# Antibody swaps against a Rhizobium DUF982 protein

The target was a DUF982 domain-containing protein from Rhizobium: MQWWKQPVIIKTNRLGERMVIESTEGATDFLLSHWPQNSSGYAFTAAKVVLLEAFDGKRQWPDARQALIAALNEANIAFSEG

The starting binder was an antibody Fv: VH: QVQLQQSGPGLVKPSGTLSLTCAVSGASLSNSAYQSWVRQSPGRGLEWIGGIFFRVFTTYSPSLKSRVTMSVDQPKNQFSLHLTSVTAADTAVYYCARFDGRTVYWGQGTLVTVSS VL: DIQLTQSPSSLSVSVGDRVTITCRASQAIDYNLAWYQQKPGKAPKLLLYAADKLGSGVPSRFSGSGSGTDFTLTISSLQPEDFATYYCQHEHGPIFFGGGTKVEIK

Backbone model:
Amino acid sequence: MQWWKQPVIIKTNRLGERMVIESTEGATDFLLSHWPQNSSGYAFTAAKVVLLEAFDGKRQWPDARQALIAALNEANIAFSEG
Amino acid sequence: QVQLQQSGPGLVKPSGTLSLTCAVSGASLSNSAYQSWVRQSPGRGLEWIGGIFFRVFTTYSPSLKSRVTMSVDQPKNQFSLHLTSVTAADTAVYYCARFDGRTVYWGQGTLVTVSS
Amino acid sequence: DIQLTQSPSSLSVSVGDRVTITCRASQAIDYNLAWYQQKPGKAPKLLLYAADKLGSGVPSRFSGSGSGTDFTLTISSLQPEDFATYYCQHEHGPIFFGGGTKVEIK
Repeated sequence: MQWWKQPVIIKTNRLGERMVIESTEGATDFLLSHWPQNSSGYAFTAAKVVLLEAFDGKRQWPDARQALIAALNEANIAFSEG
Repeated sequence: QVQLQQSGPGLVKPSGTLSLTCAVSGASLSNSAYQSWVRQSPGRGLEWIGGIFFRVFTTYSPSLKSRVTMSVDQPKNQFSLHLTSVTAADTAVYYCARFDGRTVYWGQGTLVTVSS
Repeated sequence: DIQLTQSPSSLSVSVGDRVTITCRASQAIDYNLAWYQQKPGKAPKLLLYAADKLGSGVPSRFSGSGSGTDFTLTISSLQPEDFATYYCQHEHGPIFFGGGTKVEIK
């Protein structure tokens, strides 16, 4: 796991539920398996590239975290920064 | 409980293709996990081969990238490894693994021998 | 590629001994270093992750520390079940393992 020193806490549409993203692997899983339909754009596509580059060692966790945040903002998904 | 059961031939001819399958029980491959393959030989120790998220997002060891592919059979809840153009250097015990947050689940291991 | 060099390659110890194993990275890495325990004929088991965090069900006699290029695994009081081979592993990009340290009974 590429652990993040600062997580991203995603607020789901269910009452009181949240998902804590604390690794590049966790971010990848959320983006591929939990992303809402019809909420993908440029930032979503860019985030997939940045995550792949992080697994290749071309980028580090702060870049991956920022790319996830950009995709969340594009999709209007509520989150907080821990 | 999550269990990983490996299958595949233990003998492969040089220049052939090594093919292994890992069947997952107690968890769905479509749900939030990174599946990978690791091998171990007496001369090189543990070596990560690659991993796959769901069915589409793959990561591969730089040294094996040109010869390795991985895939998921979602109806069977199985994931597979294919390593082409094998030589004696590919003889090892192969393990499948599932990374689920802070927990790692392992298959039982399969000795694959590359010999004529 | 960032290589991991473990030392020693093996050691002979007695139950109750304090055991320290080192892992050195060829370049500075972040804290994303893990330690695995492996017994003969078994798959590896995660002991520590993120340099110093215990894996699930791992006894508190195991601890980790390290910064930059130098990392250590410590077993404060060796138990009979701790005779095994220990591997470090990083994920500063692709995954790499150290060469292992075999801990044997004296």

The site combined the target's N-terminal loop (M1 to K5) with a largely helical surface including E25, T28, D29, L32, F55, D56 and W61. At the start, heavy F53 and F57 lay against the helices, while light Y31, N32, Y49 and A50 surrounded target W3.

Residues marked heavy or light belong to the antibody, numbered sequentially along each chain; all others are the target's. Every structure and binding outcome here was computed, not measured.

## 1. Heavy F57Q, light Y49L, light G93T

These swaps were predicted to be severely damaging. Heavy F57, in CDR-H2, had rested on T28, L32, L51, L52 and F55, a mostly hydrophobic patch that probably suited glutamine poorly. Light Y49 lost the ring it had held against W3, and light G93 gained bulk near the target. No reliable pose emerged, and the effects could not be separated.

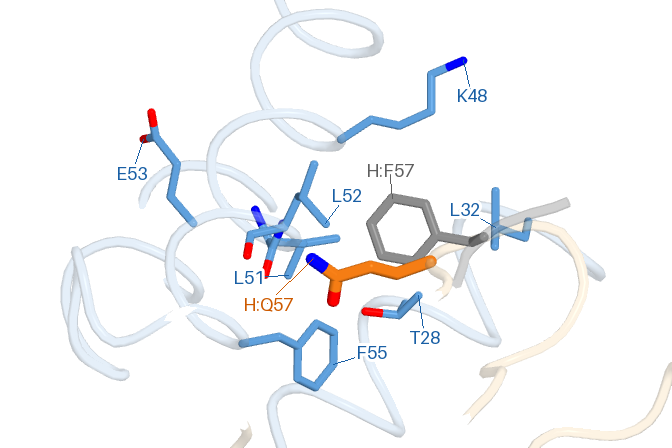
Heavy F57Q overlaid on the earlier pose near T28, L32, L52 and F55, with the old side chain gray, the new one orange and target residues blue. These views use one predicted model apiece and draw its polar contacts as dashes; the discussion ignores those that don't recur across predictions.

## 2. Heavy F57I

This single swap scored far below the starting design. The model could not place the antibody with confidence. Since isoleucine is also hydrophobic, the patch seemed to need phenylalanine's flat shape or reach as well.

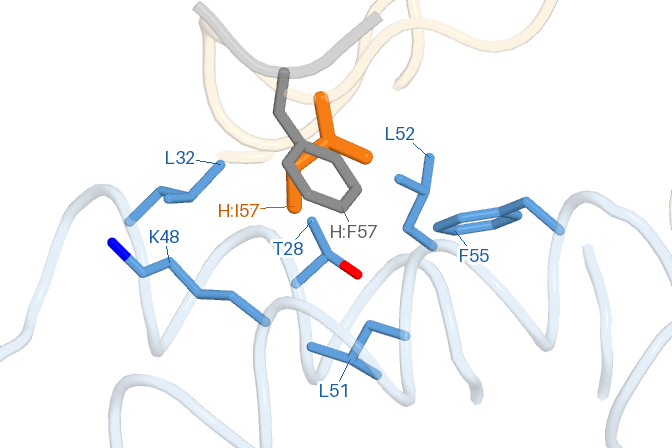
Heavy F57I overlaid on the earlier pose beside T28, L32, L51, L52 and F55.

## 3. Heavy S30T, heavy F53W, light Y49R

The prediction was strongly damaging. Heavy F53 had fitted against E25, T28 and F55, where tryptophan may have been too large. Light Y49R put a charge beside W3, while heavy S30 had only grazed S33. Without a dependable pose, the cause stayed open.

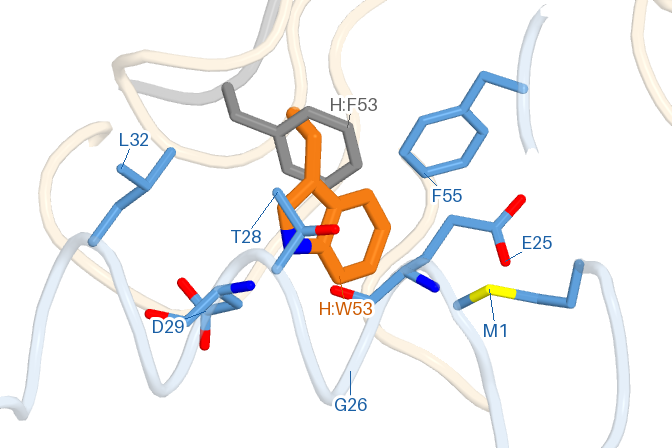
Heavy F53W overlaid on the earlier pose near E25, T28 and F55.

## 4. Heavy S30T, heavy F53Y, heavy F57L

This design scored well below the start. Both phenylalanines touching F55 changed, one gaining a hydroxyl and the other losing its ring. The pose was uncertain, though the result agreed with design 2 in suggesting that an aliphatic residue could not replace heavy F57.

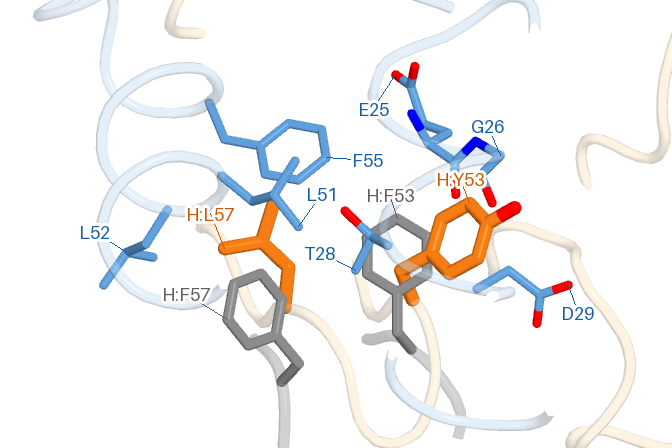
Heavy F53Y and F57L overlaid on the earlier pose near E25, T28, L52 and F55.

## 5. Heavy S30F, heavy F57W, light P94S

Together these were predicted to be very damaging. Heavy position 57 stayed aromatic but grew, heavy position 30 became bulky near S33, and light CDR-L3 lost a rigid proline that had touched D56. Any of these could have left the complex without a convincing pose.

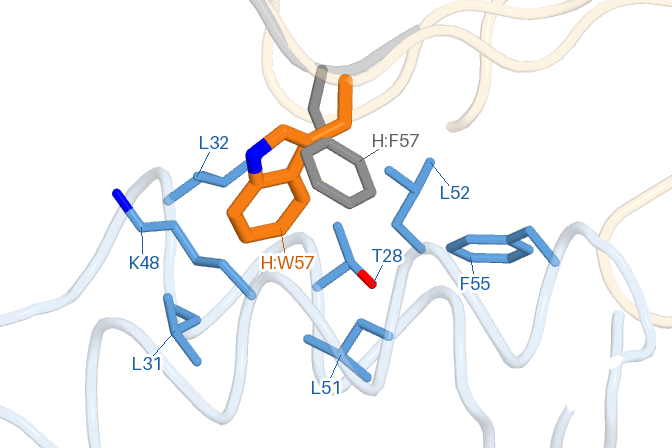
Heavy F57W overlaid on the earlier pose near L32, L51, L52 and F55.

## 6. Heavy S32D, heavy G101S, heavy R102Y

The design scored below the start. Heavy S32D placed an acid near D29, inviting repulsion, and heavy R102Y removed the arginine that had formed a salt bridge with E22. Heavy G101 had only brushed M1 and W3. The new pose was too uncertain to confirm either electrostatic explanation.

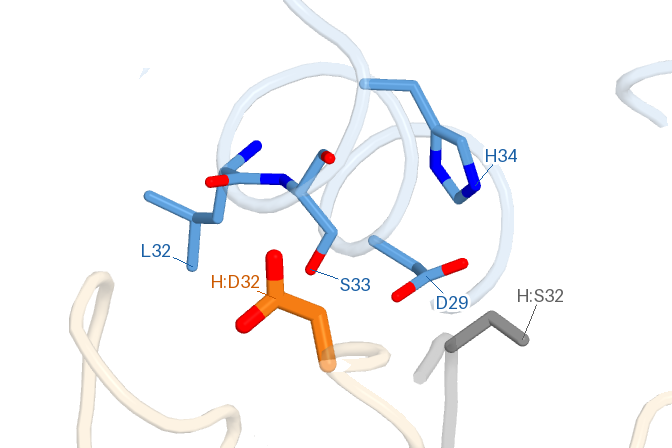
Heavy S32D overlaid on the earlier pose near D29, S33 and H34.

## 7. Light N32Q

On its own, this swap was predicted to be damaging. Light N32, in CDR-L1, had packed against Q2 and W3 and hydrogen-bonded to the W3 backbone. Glutamine's extra methylene may have misplaced the amide in these surroundings, although no trustworthy pose showed this.

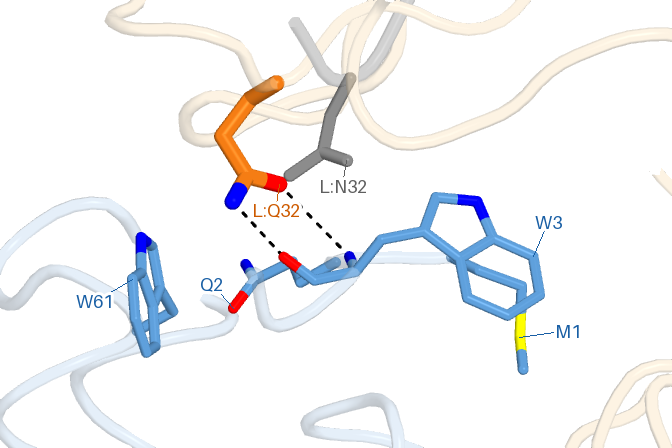
Light N32Q beside M1, Q2 and W3.

## 8. Heavy S32G, light Y31F, light H92N

This combination scored below the start, which remained the best design so far. Light Y31F removed the hydroxyl from a residue that had bonded to the W3 and K5 backbone, and light H92N replaced a partner of Q60. Heavy S32 had made only glancing contacts. The placement was unreliable, and no swap could be singled out.

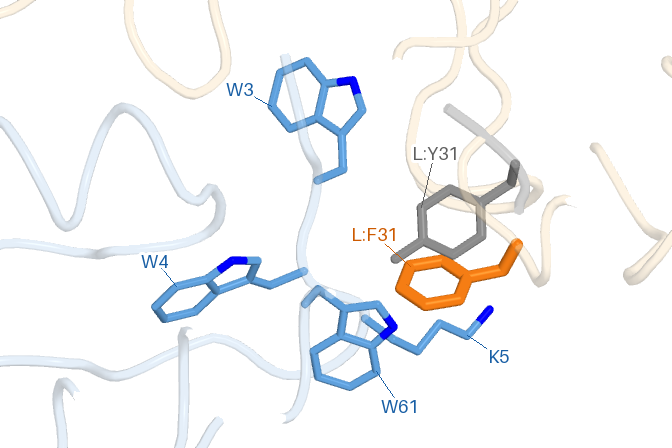
Light Y31F beside W3, W4, K5 and W61.

## 9. Heavy Y34W, heavy D100E, light Y31F

These swaps were predicted to be highly advantageous and gave the new best design so far. Heavy Y34, in CDR-H1, had made no stable contact, whereas tryptophan hydrogen-bonded to E25 and packed against E25 and F55. An indole suits such a spot, offering an NH for the acid and a broad face for the ring.

Light F31 gave up the backbone bonds but added W4 and W61 to its packing on W3 and K5. Heavy E100, like the aspartate before it, held no steady contact. Heavy F57 shifted from T28, L32 and L51 toward D56. Because light Y31F had also appeared in design 8, heavy W34 was a plausible source of the gain, but it was never tested alone.

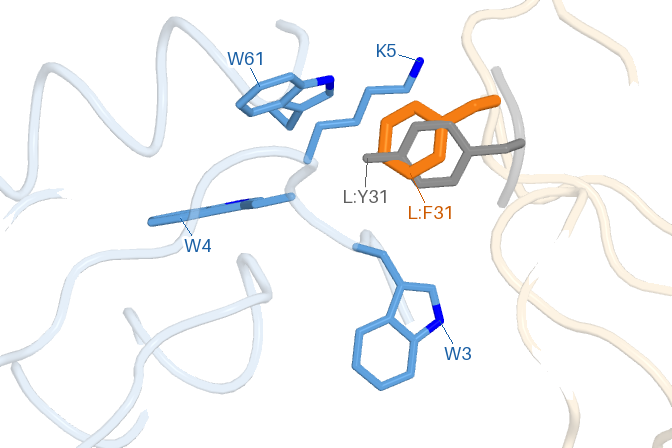
Light Y31F among W3, W4, K5 and W61.

## 10. Heavy F57L, heavy F99Y, light F31L

The result scored far below design 9. Leucines replaced the rings on F55 and D56 (heavy F57) and on W3, W4, K5 and W61 (light F31), while heavy position 99 gained a hydroxyl near M1. No credible pose remained, as with every earlier replacement of heavy F57.

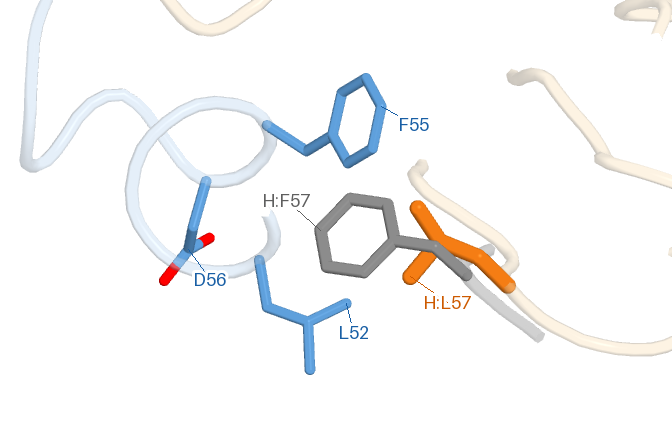
Heavy F57L overlaid on the earlier pose near L52, F55 and D56.

## 11. Heavy F53S, heavy F54L, heavy G101D

Relative to design 9, these were predicted to be damaging. Heavy S53 merely skimmed T28 and L32, losing the ring's packing on E25, T28 and F55. Heavy L54 settled against L32 and heavy D101 stayed peripheral. Heavy W34 also lost its bond to E25, suggesting that heavy F53 had helped organize this patch.

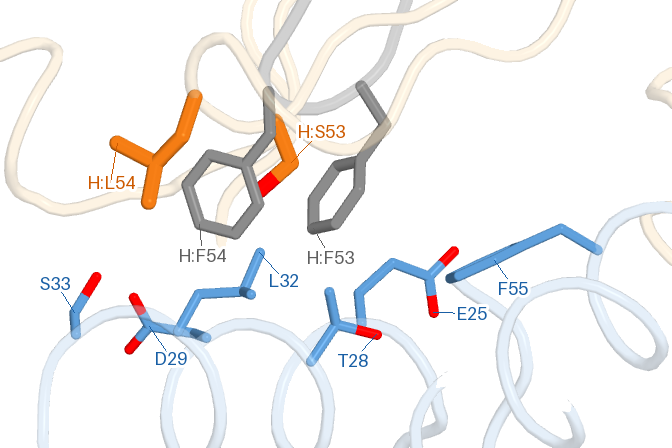
Heavy F53S and F54L near E25, T28, L32 and F55.

## 12. Heavy S32V, heavy G101R, light Y49Q

This design scored below design 9. Heavy R101 took over W3 packing and the E22 salt bridge from heavy R102, so contacts were traded with little apparent gain. Heavy V32 still touched D29 and light Q49 still touched W3, though without a ring. That change, or light H92's lost bond to Q60, may have contributed.

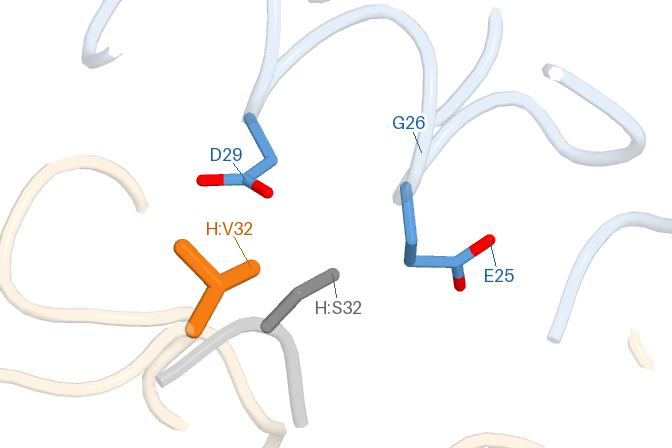
Heavy S32V near E25, G26 and D29.

## 13. Heavy F99Q

The swap was predicted to be advantageous, making this the best design so far. In CDR-H3, phenylalanine had scarcely reached M1, whereas glutamine packed against it. A slimmer, flexible, polar side chain perhaps accommodated the target's N-terminus better.

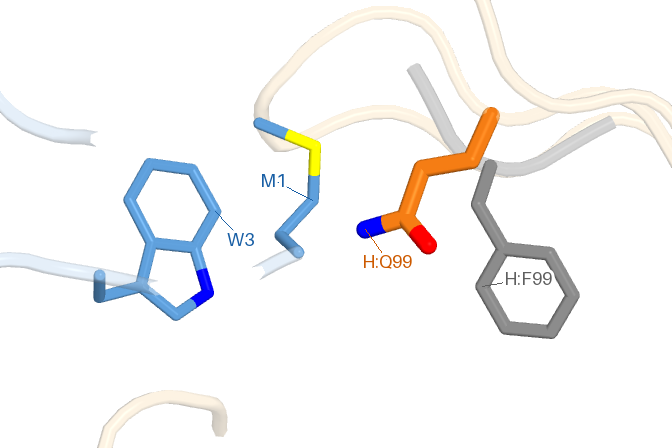
Heavy F99Q beside M1 and W3.

## 14. Heavy T59K, heavy G101R, light N32Q

These scored above design 13, and all were carried forward. Light N32 had by then been bonding to the M1 backbone; glutamine bonded to the W3 backbone and packed on Q2 and W3. Light E91 also gained packing on W3. Heavy K59 came loosely near F55 and D56, and heavy R101 near M1, W3 and V20, where positive charge may have complemented nearby acids.

Light N32Q had been damaging alone in design 7, and heavy G101R had featured in design 12, so their value probably depended on the surrounding residues.

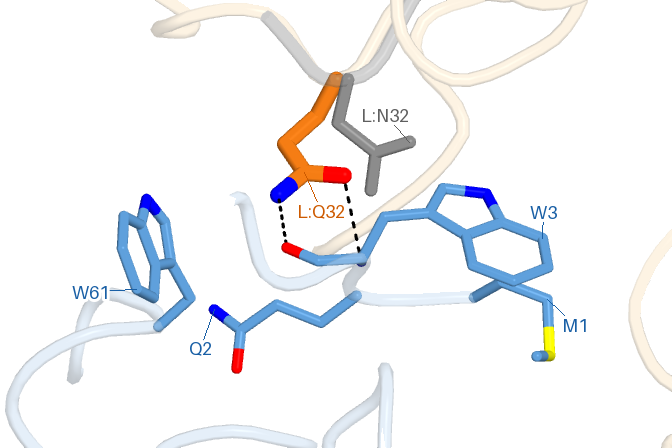
Light N32Q near M1, Q2, W3 and W61.

## 15. Heavy S32A, heavy R101K, light H92G

The trio was predicted to be tolerated, level with design 14, and was not kept. Light H92 had packed on M1, Q2 and F55 and bonded to Q2 and the A54 backbone. Glycine instead bonded to M1 and Q2 through its own backbone, perhaps compensating, although light Q32 lost its packing. Heavy A32 stayed on D29 and heavy K101 remained marginal.

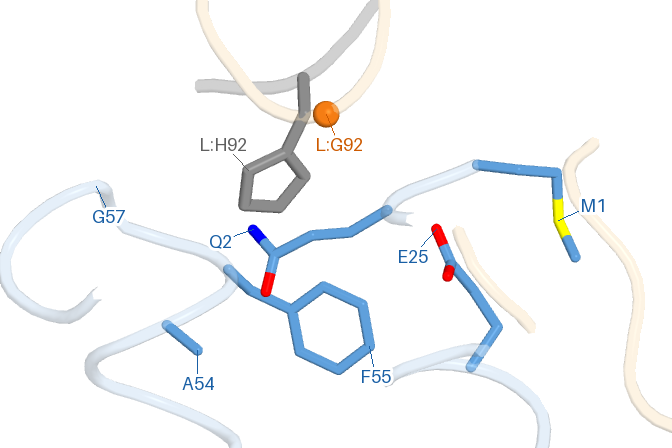
Light H92G near M1, Q2, A54 and F55.

## 16. Heavy S32A, heavy R102Y, light F31V

This design scored about the same as design 14, which stayed in place. Light V31 kept only K5, giving up W3, W4 and W61. Heavy R102 had by then barely reached W3, whereas tyrosine packed on W3 and E22 and hydrogen-bonded to E22. Gain and loss may have cancelled. Heavy A32 again touched D29.

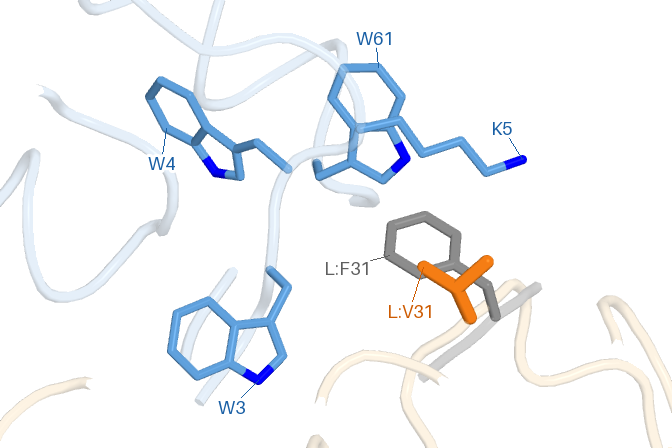
Light F31V near W3, W4, K5 and W61.

## 17. Heavy S32G

The swap was predicted to be tolerated, with no gain over design 14. A backbone hydrogen bond to D29 replaced serine's packing there, while heavy F53 lost T28 and light D30 lost its bond to W61. The serine side chain appeared dispensable.

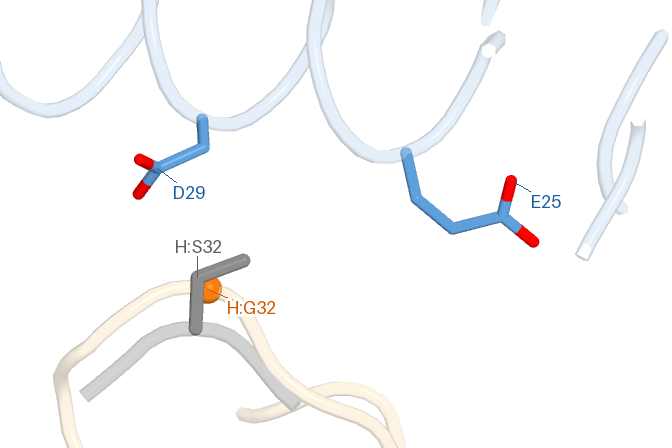
Heavy S32G near E25 and D29.

## What the predictions favored

Design 14 was the best overall, scoring far above the start with a confidently modelled interface. It carried heavy Y34W, T59K, F99Q, D100E and G101R, and light Y31F and N32Q.

Its sequence was: VH: QVQLQQSGPGLVKPSGTLSLTCAVSGASLSNSAWQSWVRQSPGRGLEWIGGIFFRVFTKYSPSLKSRVTMSVDQPKNQFSLHLTSVTAADTAVYYCARQERRTVYWGQGTLVTVSS VL: DIQLTQSPSSLSVSVGDRVTITCRASQAIDFQLAWYQQKPGKAPKLLLYAADKLGSGVPSRFSGSGSGTDFTLTISSLQPEDFATYYCQHEHGPIFFGGGTKVEIK

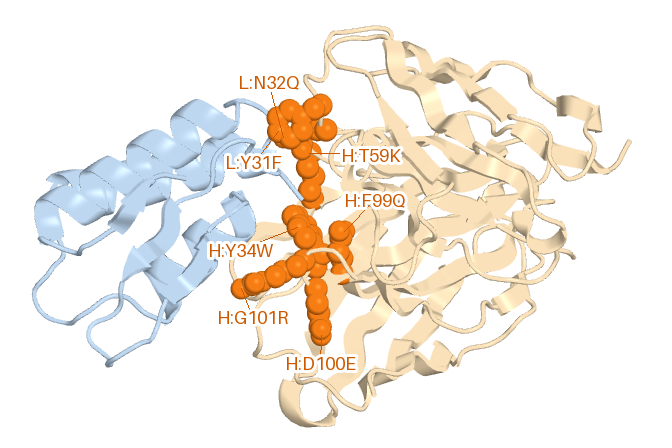
The final complex, with the target pale blue, the binder pale orange and side chains changed from the start as orange spheres.

On the helices, the predictions favored aromatics around F55: phenylalanine at heavy 53 and 57, and tryptophan at heavy 34, which also bonded to E25. At the N-terminal loop they favored glutamine at heavy 99 against M1, with light F31, Q32, Y49, A50 and E91 enclosing W3. The amide at light 32 bonded to the W3 backbone, but its preferred length depended on context.

Heavy 32 accepted small neutral residues, and light 31 and 92 could shrink alongside other swaps. The clearest change to avoid was replacing heavy F57. On evidence from combined swaps only, the predictions also discouraged altering heavy F53, removing the light Y49 ring, or placing an acid beside D29.